# A helical minibinder against a LuxR-type helix-turn-helix protein

The starting design is an 86-residue minibinder whose four helices all contribute to its interface with the target, an HTH luxR-type domain-containing protein from Bacteroidota. All structures and binding effects described here are computed rather than measured, and may be mistaken.

Target sequence: MKNNTIRVIDVLSRREVEIIKLITQEYSNEEIAAHLAISRRTVETHRKNIFKKTKVKSIVGLVLLAIKSKLVS

Starting design: SKKEQMKELIVEVLVEFLGFAPGDPEAEALAQQAADDLEAFERLLRLAEEGIKDVEAHPEGMTEDQHFFARVDARLLRNGRRVLAQ

Folding the sequences together gives this model.
Amino acid sequence: MKNNTIRVIDVLSRREVEIIKLITQEYSNEEIAAHLAISRRTVETHRKNIFKKTKVKSIVGLVLLAIKSKLVS
Amino acid sequence: SKKEQMKELIVEVLVEFLGFAPGDPEAEALAQQAADDLEAFERLLRLAEEGIKDVEAHPEGMTEDQHFFARVDARLLRNGRRVLAQ
């Protein structure tokens, strides 16, 4: 039912959206960790959860989803 | 044209990753947006390369689906570089 469908972007946390935006700007996991002042392991956990929530299986799929969802241009 | 070839490559990824049917007008429009300019397409290819390297560097931490889709991304990278070199 399209009227009540939860959009994928509505299930992502604020931190997860920040990480997606940095991925699309070509930040490595280490650069993301430094930028957000969190550990690399925490970035990996967020990325795992992003892939689980969005059901995409690759970085390219994630970037295309982000464009579709208007998170990036 | 290069732009049309880039769009076609992205449509293939959309069908394989995001569940679009072949010929879906929404997939065509999204692929057009993602291939809007040369820099956007080149960024997508660089991200594909980084994702492939990440899977290859940490294979035990990756699911079988991630390995499969790394090979799909590798196909995009290879074919996209060929298009850009023309």

Binder Ile10, Val13, Leu14 and Leu18, on helix 1, gather around target Leu64, while binder Leu44 and Leu76 cover target Val60. Binder Phe20 and Leu30 lie against target Lys68. Polar contacts border this hydrophobic patch: binder Arg46 and Asp65 form salt bridges with target Glu26 and Lys57, respectively, and binder Asp73 hydrogen-bonds to target Ser58. Each candidate is compared with its parent, the best design up to that point.

## Leu18Ile + Arg46Lys

The predicted grip of the Leu18Ile + Arg46Lys candidate loosens sharply. In the parent, Leu18 rests on target Leu64, and Arg46, on helix 3, pairs with target Glu26. The mutations preserve hydrophobicity and charge, yet the candidate cannot be placed reliably on the target. The loss cannot be assigned to either one, and both are dropped.

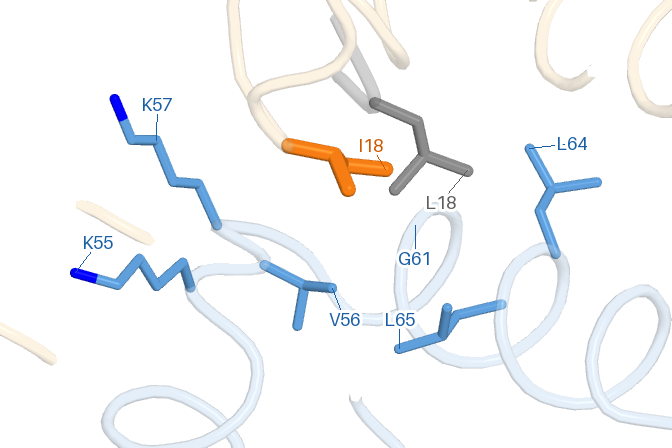
Leu18Ile near target Val56, Gly61, Leu64 and Leu65, with the old side chain gray, the new one orange and target residues blue. In every panel, a dashed line is a polar contact in that particular model; only those that persist from model to model count as bonds in the text.

## Leu18Arg

For Leu18Arg, the computed verdict is an impaired binder. A long, charged side chain replaces the leucine that meets target Leu64. Losing that nonpolar contact may be costly in this parent, but the modelled complex is too uncertain to show it. Leucine stays.

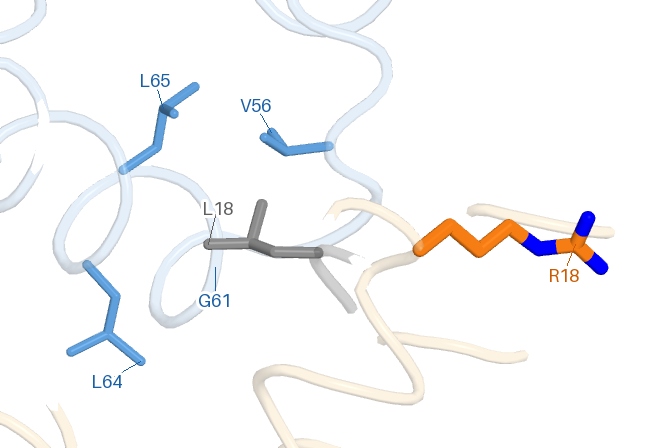
Leu18Arg beside target Val56, Gly61, Leu64 and Leu65.

## Val83Thr

The candidate carrying Val83Thr is predicted to bind more loosely than the parent. Binder Val83, near the end of helix 4, has no persistent contact with the target, and the threonine version has no dependable binding geometry. Threonine trades a methyl group for a hydroxyl, but the contacts do not explain why that matters. Valine is retained.

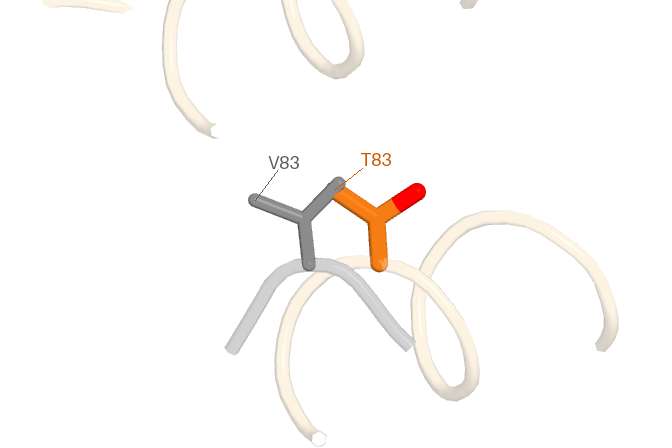
Val83Thr, with no target residue near enough to draw.

## Pro22Glu

With Pro22Glu, the modelled hold on the target weakens greatly. Binder Pro22 lies in the loop after helix 1 without steadily touching the target, and the candidate's placement is uncertain. Proline restricts backbone motion, so it may help organize the loop, although no contact demonstrates this. The parent stands.

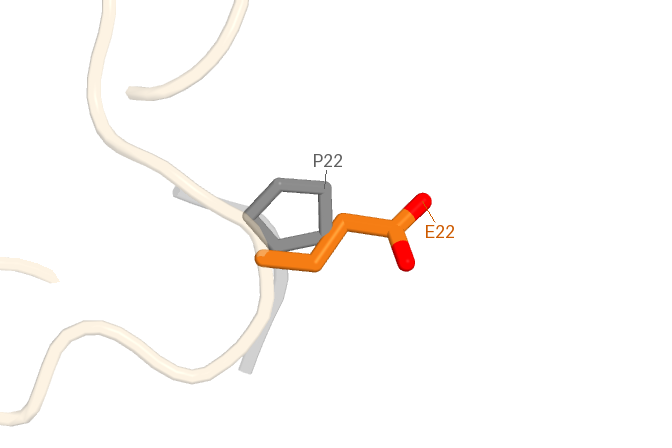
Pro22Glu laid onto the parent's pose, with no target residue close enough to show.

## Leu18Phe

The prediction for Leu18Phe is a severely impaired binder. An aromatic ring replaces the helix 1 leucine lying against target Leu64, and no trustworthy arrangement of the complex emerges. Hydrophobicity alone seems insufficient here, perhaps because a broad, rigid ring is hard to accommodate. The starting design remains the parent.

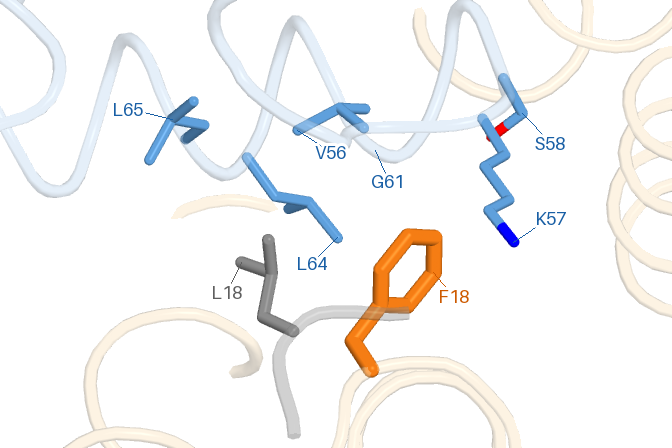
Leu18Phe among target Val56, Lys57, Ser58, Gly61, Leu64 and Leu65.

## Leu47Ile + Phe69Gly

Leu47Ile + Phe69Gly yields a candidate expected to bind far more tightly than the parent. On binder helix 3, Leu47 contacts target Glu26 and Ile59; isoleucine keeps both and also reaches target Thr24 and Val63. On helix 4, Phe69 leans on target Lys57, whereas glycine only grazes Lys57 and Ser58. Binder Asp73 gains a hydrogen bond to the backbone of target Val60, while binder Phe17 leaves target Gly61.

Isoleucine may fit its site better, and removing the ring may let helix 4 settle against the target. Their contributions cannot be separated, and both mutations are carried forward.

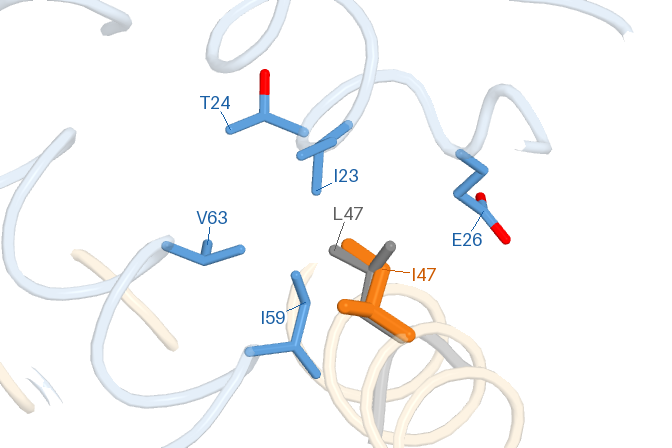
Leu47Ile with target Ile23, Thr24, Glu26, Ile59 and Val63.

## Ala34Val

Ala34Val tightens the predicted grip. Either residue at this helix 2 position only brushes target Leu64 and Ile67. The changes lie elsewhere: binder Phe17 regains target Gly61, binder Leu44 reaches target Leu64, and binder Asp73 loses its bond to the target Val60 backbone. The added bulk may act indirectly, by adjusting neighbouring side chains. Val34 joins the parent.

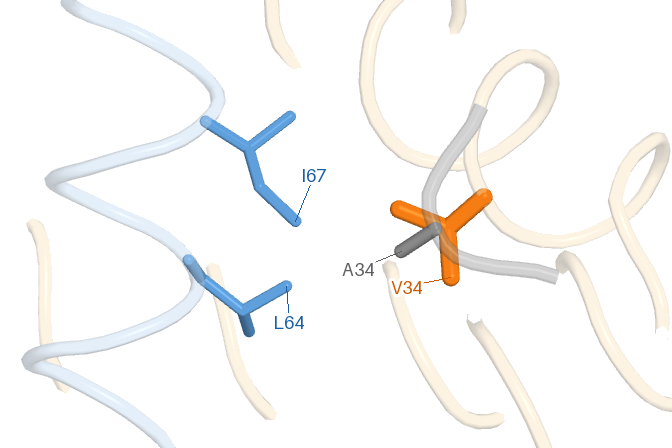
Ala34Val next to target Leu64 and Ile67.

## Leu18Lys

For Leu18Lys, the modelled verdict is an equivalent binder. In this parent, Leu18 contacts target Leu64 and Leu65. Lysine keeps only Leu65, while binder Asp73 recovers its bond to the target Val60 backbone. Lysine's flexible methylene chain may partly stand in for leucine. Because arginine was placed in a different parent, the contrast could reflect either the side chain or its surroundings. Leu18 is retained.

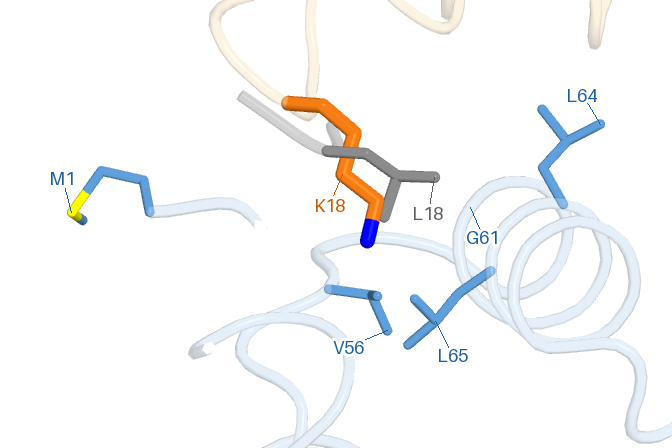
Leu18Lys near target Met1, Val56, Gly61, Leu64 and Leu65.

## Ala48Val

The Ala48Val candidate is computed to bind about as tightly as the parent. On helix 3, valine turns alanine's glancing contact with target Val60 into full packing, and binder Val13 and Leu18 also extend their contacts. However, binder Leu44, Ile47 and Phe68 lose touch with target Leu64, Ile59 and Lys57, respectively. The gains and losses appear to cancel, and alanine stays.

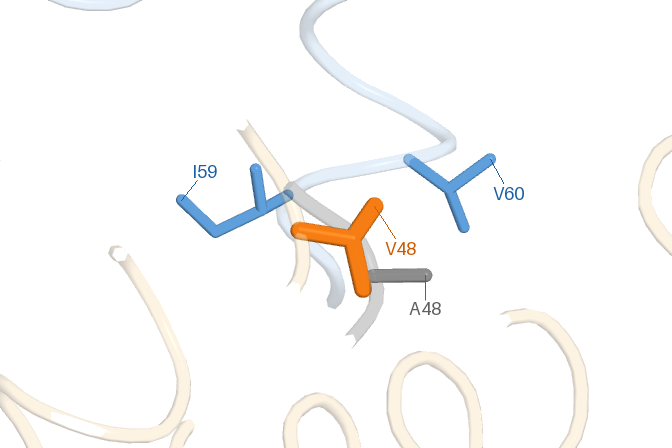
Ala48Val beside target Ile59 and Val60.

## Met62Phe

The binder's predicted hold strengthens with Met62Phe. Neither side chain, in the loop before helix 4, makes a lasting contact with the target at this stage. Binder Asp73 regains the hydrogen bond to the target Val60 backbone, while binder Leu44 parts from target Leu64 and binder Phe68 from target Lys57. These shifts do not clearly explain the gain, although the ring might influence the loop's shape. Phe62 is carried forward.

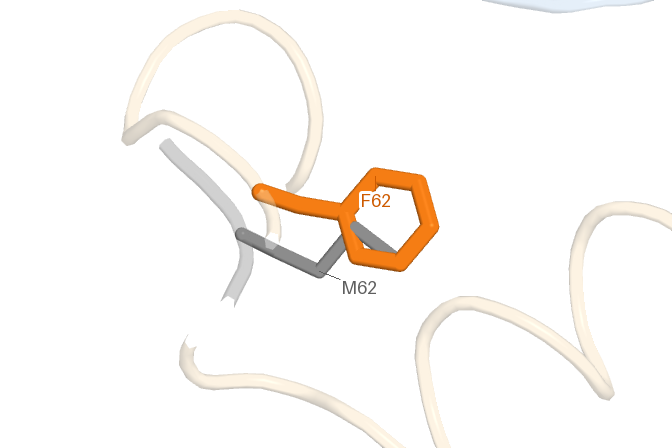
Met62Phe, with no target residue within drawing distance.

## Glu26Gln + Arg46Lys

Glu26Gln + Arg46Lys is predicted to give an impaired binder. Binder position 26, on helix 2, only skims target Lys68 as either glutamate or glutamine. Binder Lys46 preserves the salt bridge to target Glu26 but loses the packing that arginine provides there. Arginine's flat guanidinium group may therefore offer more than charge, though the paired mutation leaves the cause open. Neither is kept.

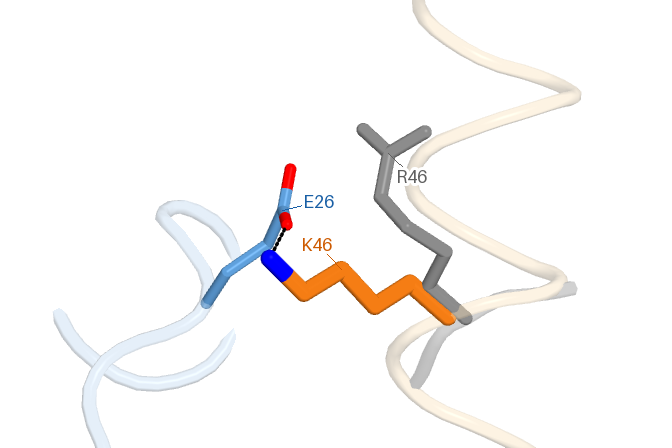
Binder Arg46Lys opposite target Glu26.

## Leu44Tyr

With Leu44Tyr, the resulting candidate is modelled as a looser binder than the parent. Leu44, on helix 3, covers target Val60 and Val63; tyrosine keeps Val63 but exchanges Val60 for Ile67. Binder Leu30 also loses target Lys68. Binder Asp54 gains contacts with target Ser28 and Asn29, evidently without making up the difference. The longer, polar-tipped ring probably suits this hydrophobic patch less well, and leucine remains.

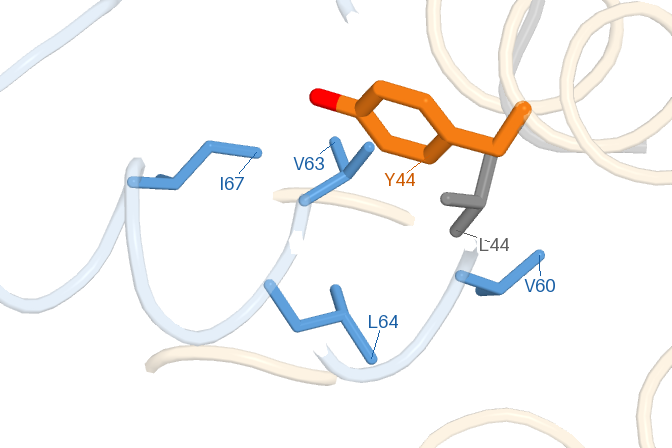
Leu44Tyr against target Val60, Val63, Leu64 and Ile67.

## Gln33Arg + Arg46Tyr

The computed grip slackens with Gln33Arg + Arg46Tyr. On helix 2, Gln33 lightly touches target Ile67 and Ser73, and arginine retains only the faint Ile67 contact. Binder Tyr46 still lies against target Glu26 but, being neutral, cannot form the salt bridge. Together with the lysine result, this suggests that binder position 46 benefits from both charge and packing, although it has not been changed alone. The parent is unchanged.

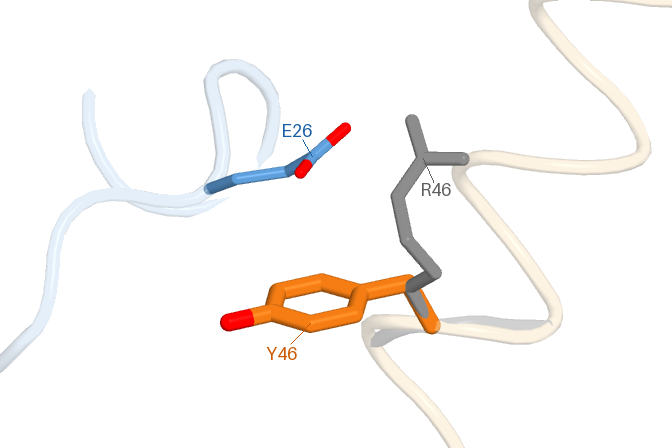
Binder Arg46Tyr beside target Glu26.

## Glu26Asp

For Glu26Asp, the predicted verdict is an equivalent binder. Shortening this helix 2 side chain preserves its negative charge but removes its marginal contact with target Lys68. That contact probably contributes little. The parent keeps glutamate.

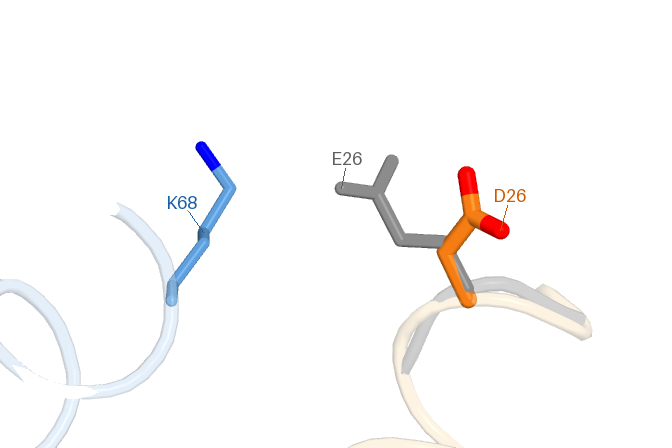
Binder Glu26Asp with target Lys68.

## Phe17Gly + Glu50Lys

The candidate combining Phe17Gly + Glu50Lys is expected to bind more tightly than the parent. On helix 1, Phe17 lies across target Lys57, Ser58 and Gly61; glycine instead makes a backbone-to-backbone hydrogen bond with Lys57. On helix 3, Glu50 has no regular partner, whereas lysine forms a salt bridge with target Glu31, rests on target Ser28 and hydrogen-bonds to the target Glu26 backbone.

The hydrophobic contacts also rearrange. Binder Val13 reaches target Val60, binder Leu18 trades target Leu64 for Val56, binder Leu30 trades target Ile67 for Leu64, and binder Ile47 loses target Ile59. Removing the ring plausibly lets the backbones meet, and a positive charge suits the target's acidic edge, but neither effect is isolated. Both mutations are carried forward.

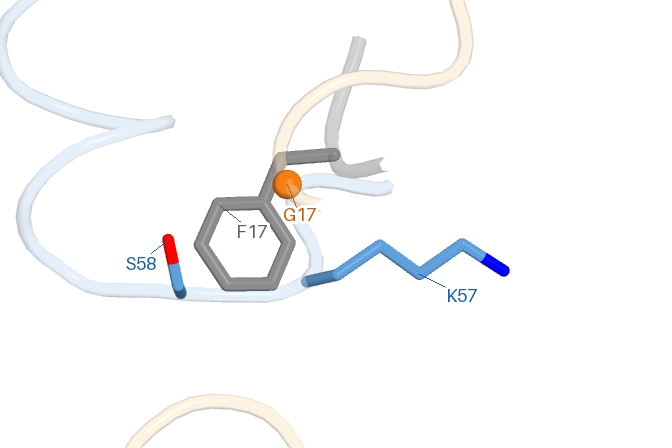
Phe17Gly near target Lys57 and Ser58, with the old binder laid onto the new pose.

## Leu30Ile + Asp54Thr

Leu30Ile + Asp54Thr loosens the modelled grip. On helix 2, Leu30 spans target Leu64 and Lys68, while isoleucine reaches only Lys68. On helix 3, Asp54 sits against target Ser28 and Asn29, hydrogen-bonds to the Asn29 backbone and forms a salt bridge with target Arg47. Uncharged threonine merely grazes Asn29.

Binder Lys50 also loses its hydrogen bond and salt bridge, and binder His58 its packing against target Arg40, though binder Phe68 regains target Lys57. Disruption of this polar network is a likely cause, but the isoleucine may contribute. Both mutations are dropped.

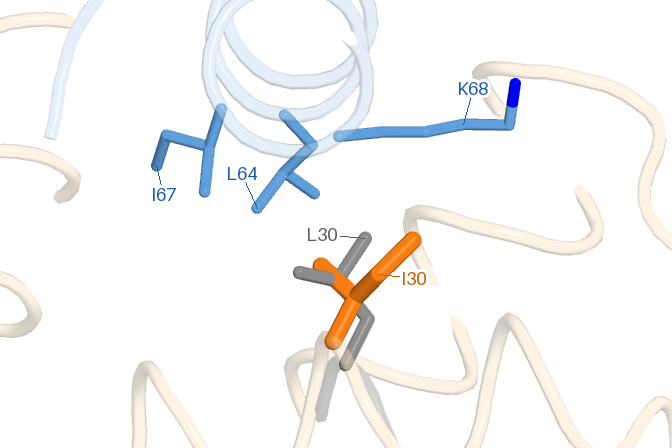
Leu30Ile with target Leu64, Ile67 and Lys68.

## Glu26Asn + Leu76Phe

The computed verdict on Glu26Asn + Leu76Phe is an equivalent binder. Binder Asn26 gives up the faint contact with target Lys68, as aspartate does. On helix 4, phenylalanine covers target Val60 just as Leu76 does, so the ring seems to be accommodated without finding a new partner. Neither mutation is adopted.

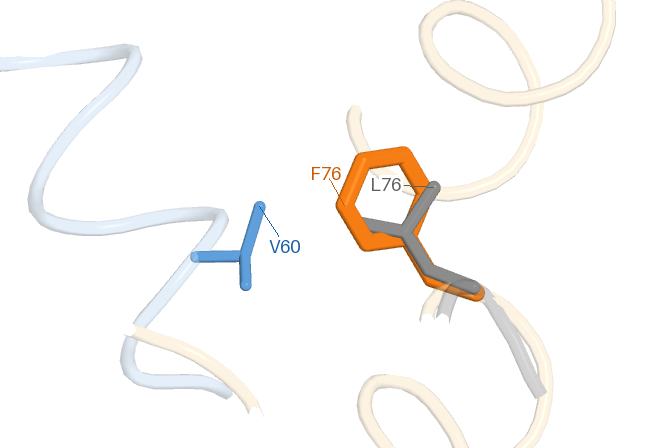
Leu76Phe against target Val60.

## The final design

The best design carries Phe17Gly + Ala34Val + Leu47Ile + Glu50Lys + Met62Phe + Phe69Gly. It is predicted to bind far better than the starting design, with a confidently modelled interface.

Final sequence: SKKEQMKELIVEVLVEGLGFAPGDPEAEALAQQVADDLEAFERLLRIAEKGIKDVEAHPEGFTEDQHFGARVDARLLRNGRRVLAQ

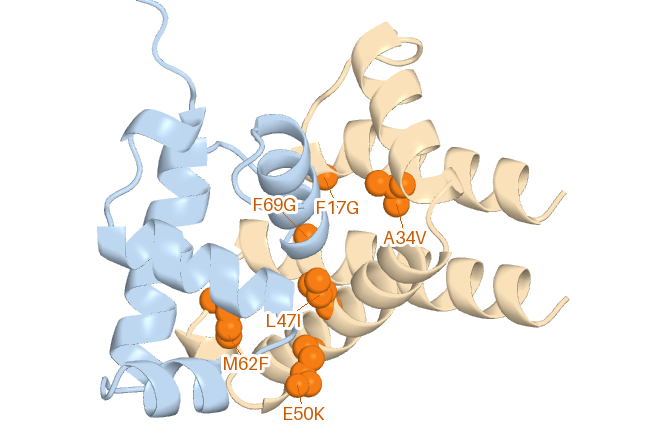
The whole final complex, with the target pale blue, the binder pale orange and side chains that differ from the start as orange spheres.

## What the target asks of a binder

The predictions favor aliphatic side chains over target Val60, Val63 and Leu64, supplied by binder Ile10, Val13, Leu14, Leu30, Leu44, Ile47 and Leu76. Beside them, binder Leu18 covers target Val56 and Leu65. Along target residues 57 to 60, they favor backbone hydrogen bonds from binder Gly17 and Asp73. Glycine replaces phenylalanine at binder positions 17 and 69, though each is supported only as half of a pair.

Around this core, they favor complementary charges: binder Arg46, Lys50 and Asp54 facing target Glu26, Glu31 and Arg47. Binder Val34 and Phe62 each help with little direct contact when introduced, although Phe62 lies against target Arg47 in the final complex.

The predictions argue against tyrosine at binder position 44 and, less directly, against replacing binder Arg46, Leu30 or Asp54. In the starting design, they also disfavor phenylalanine or arginine at position 18, as well as Pro22Glu and Val83Thr, so residues outside the interface cannot be assumed free to change.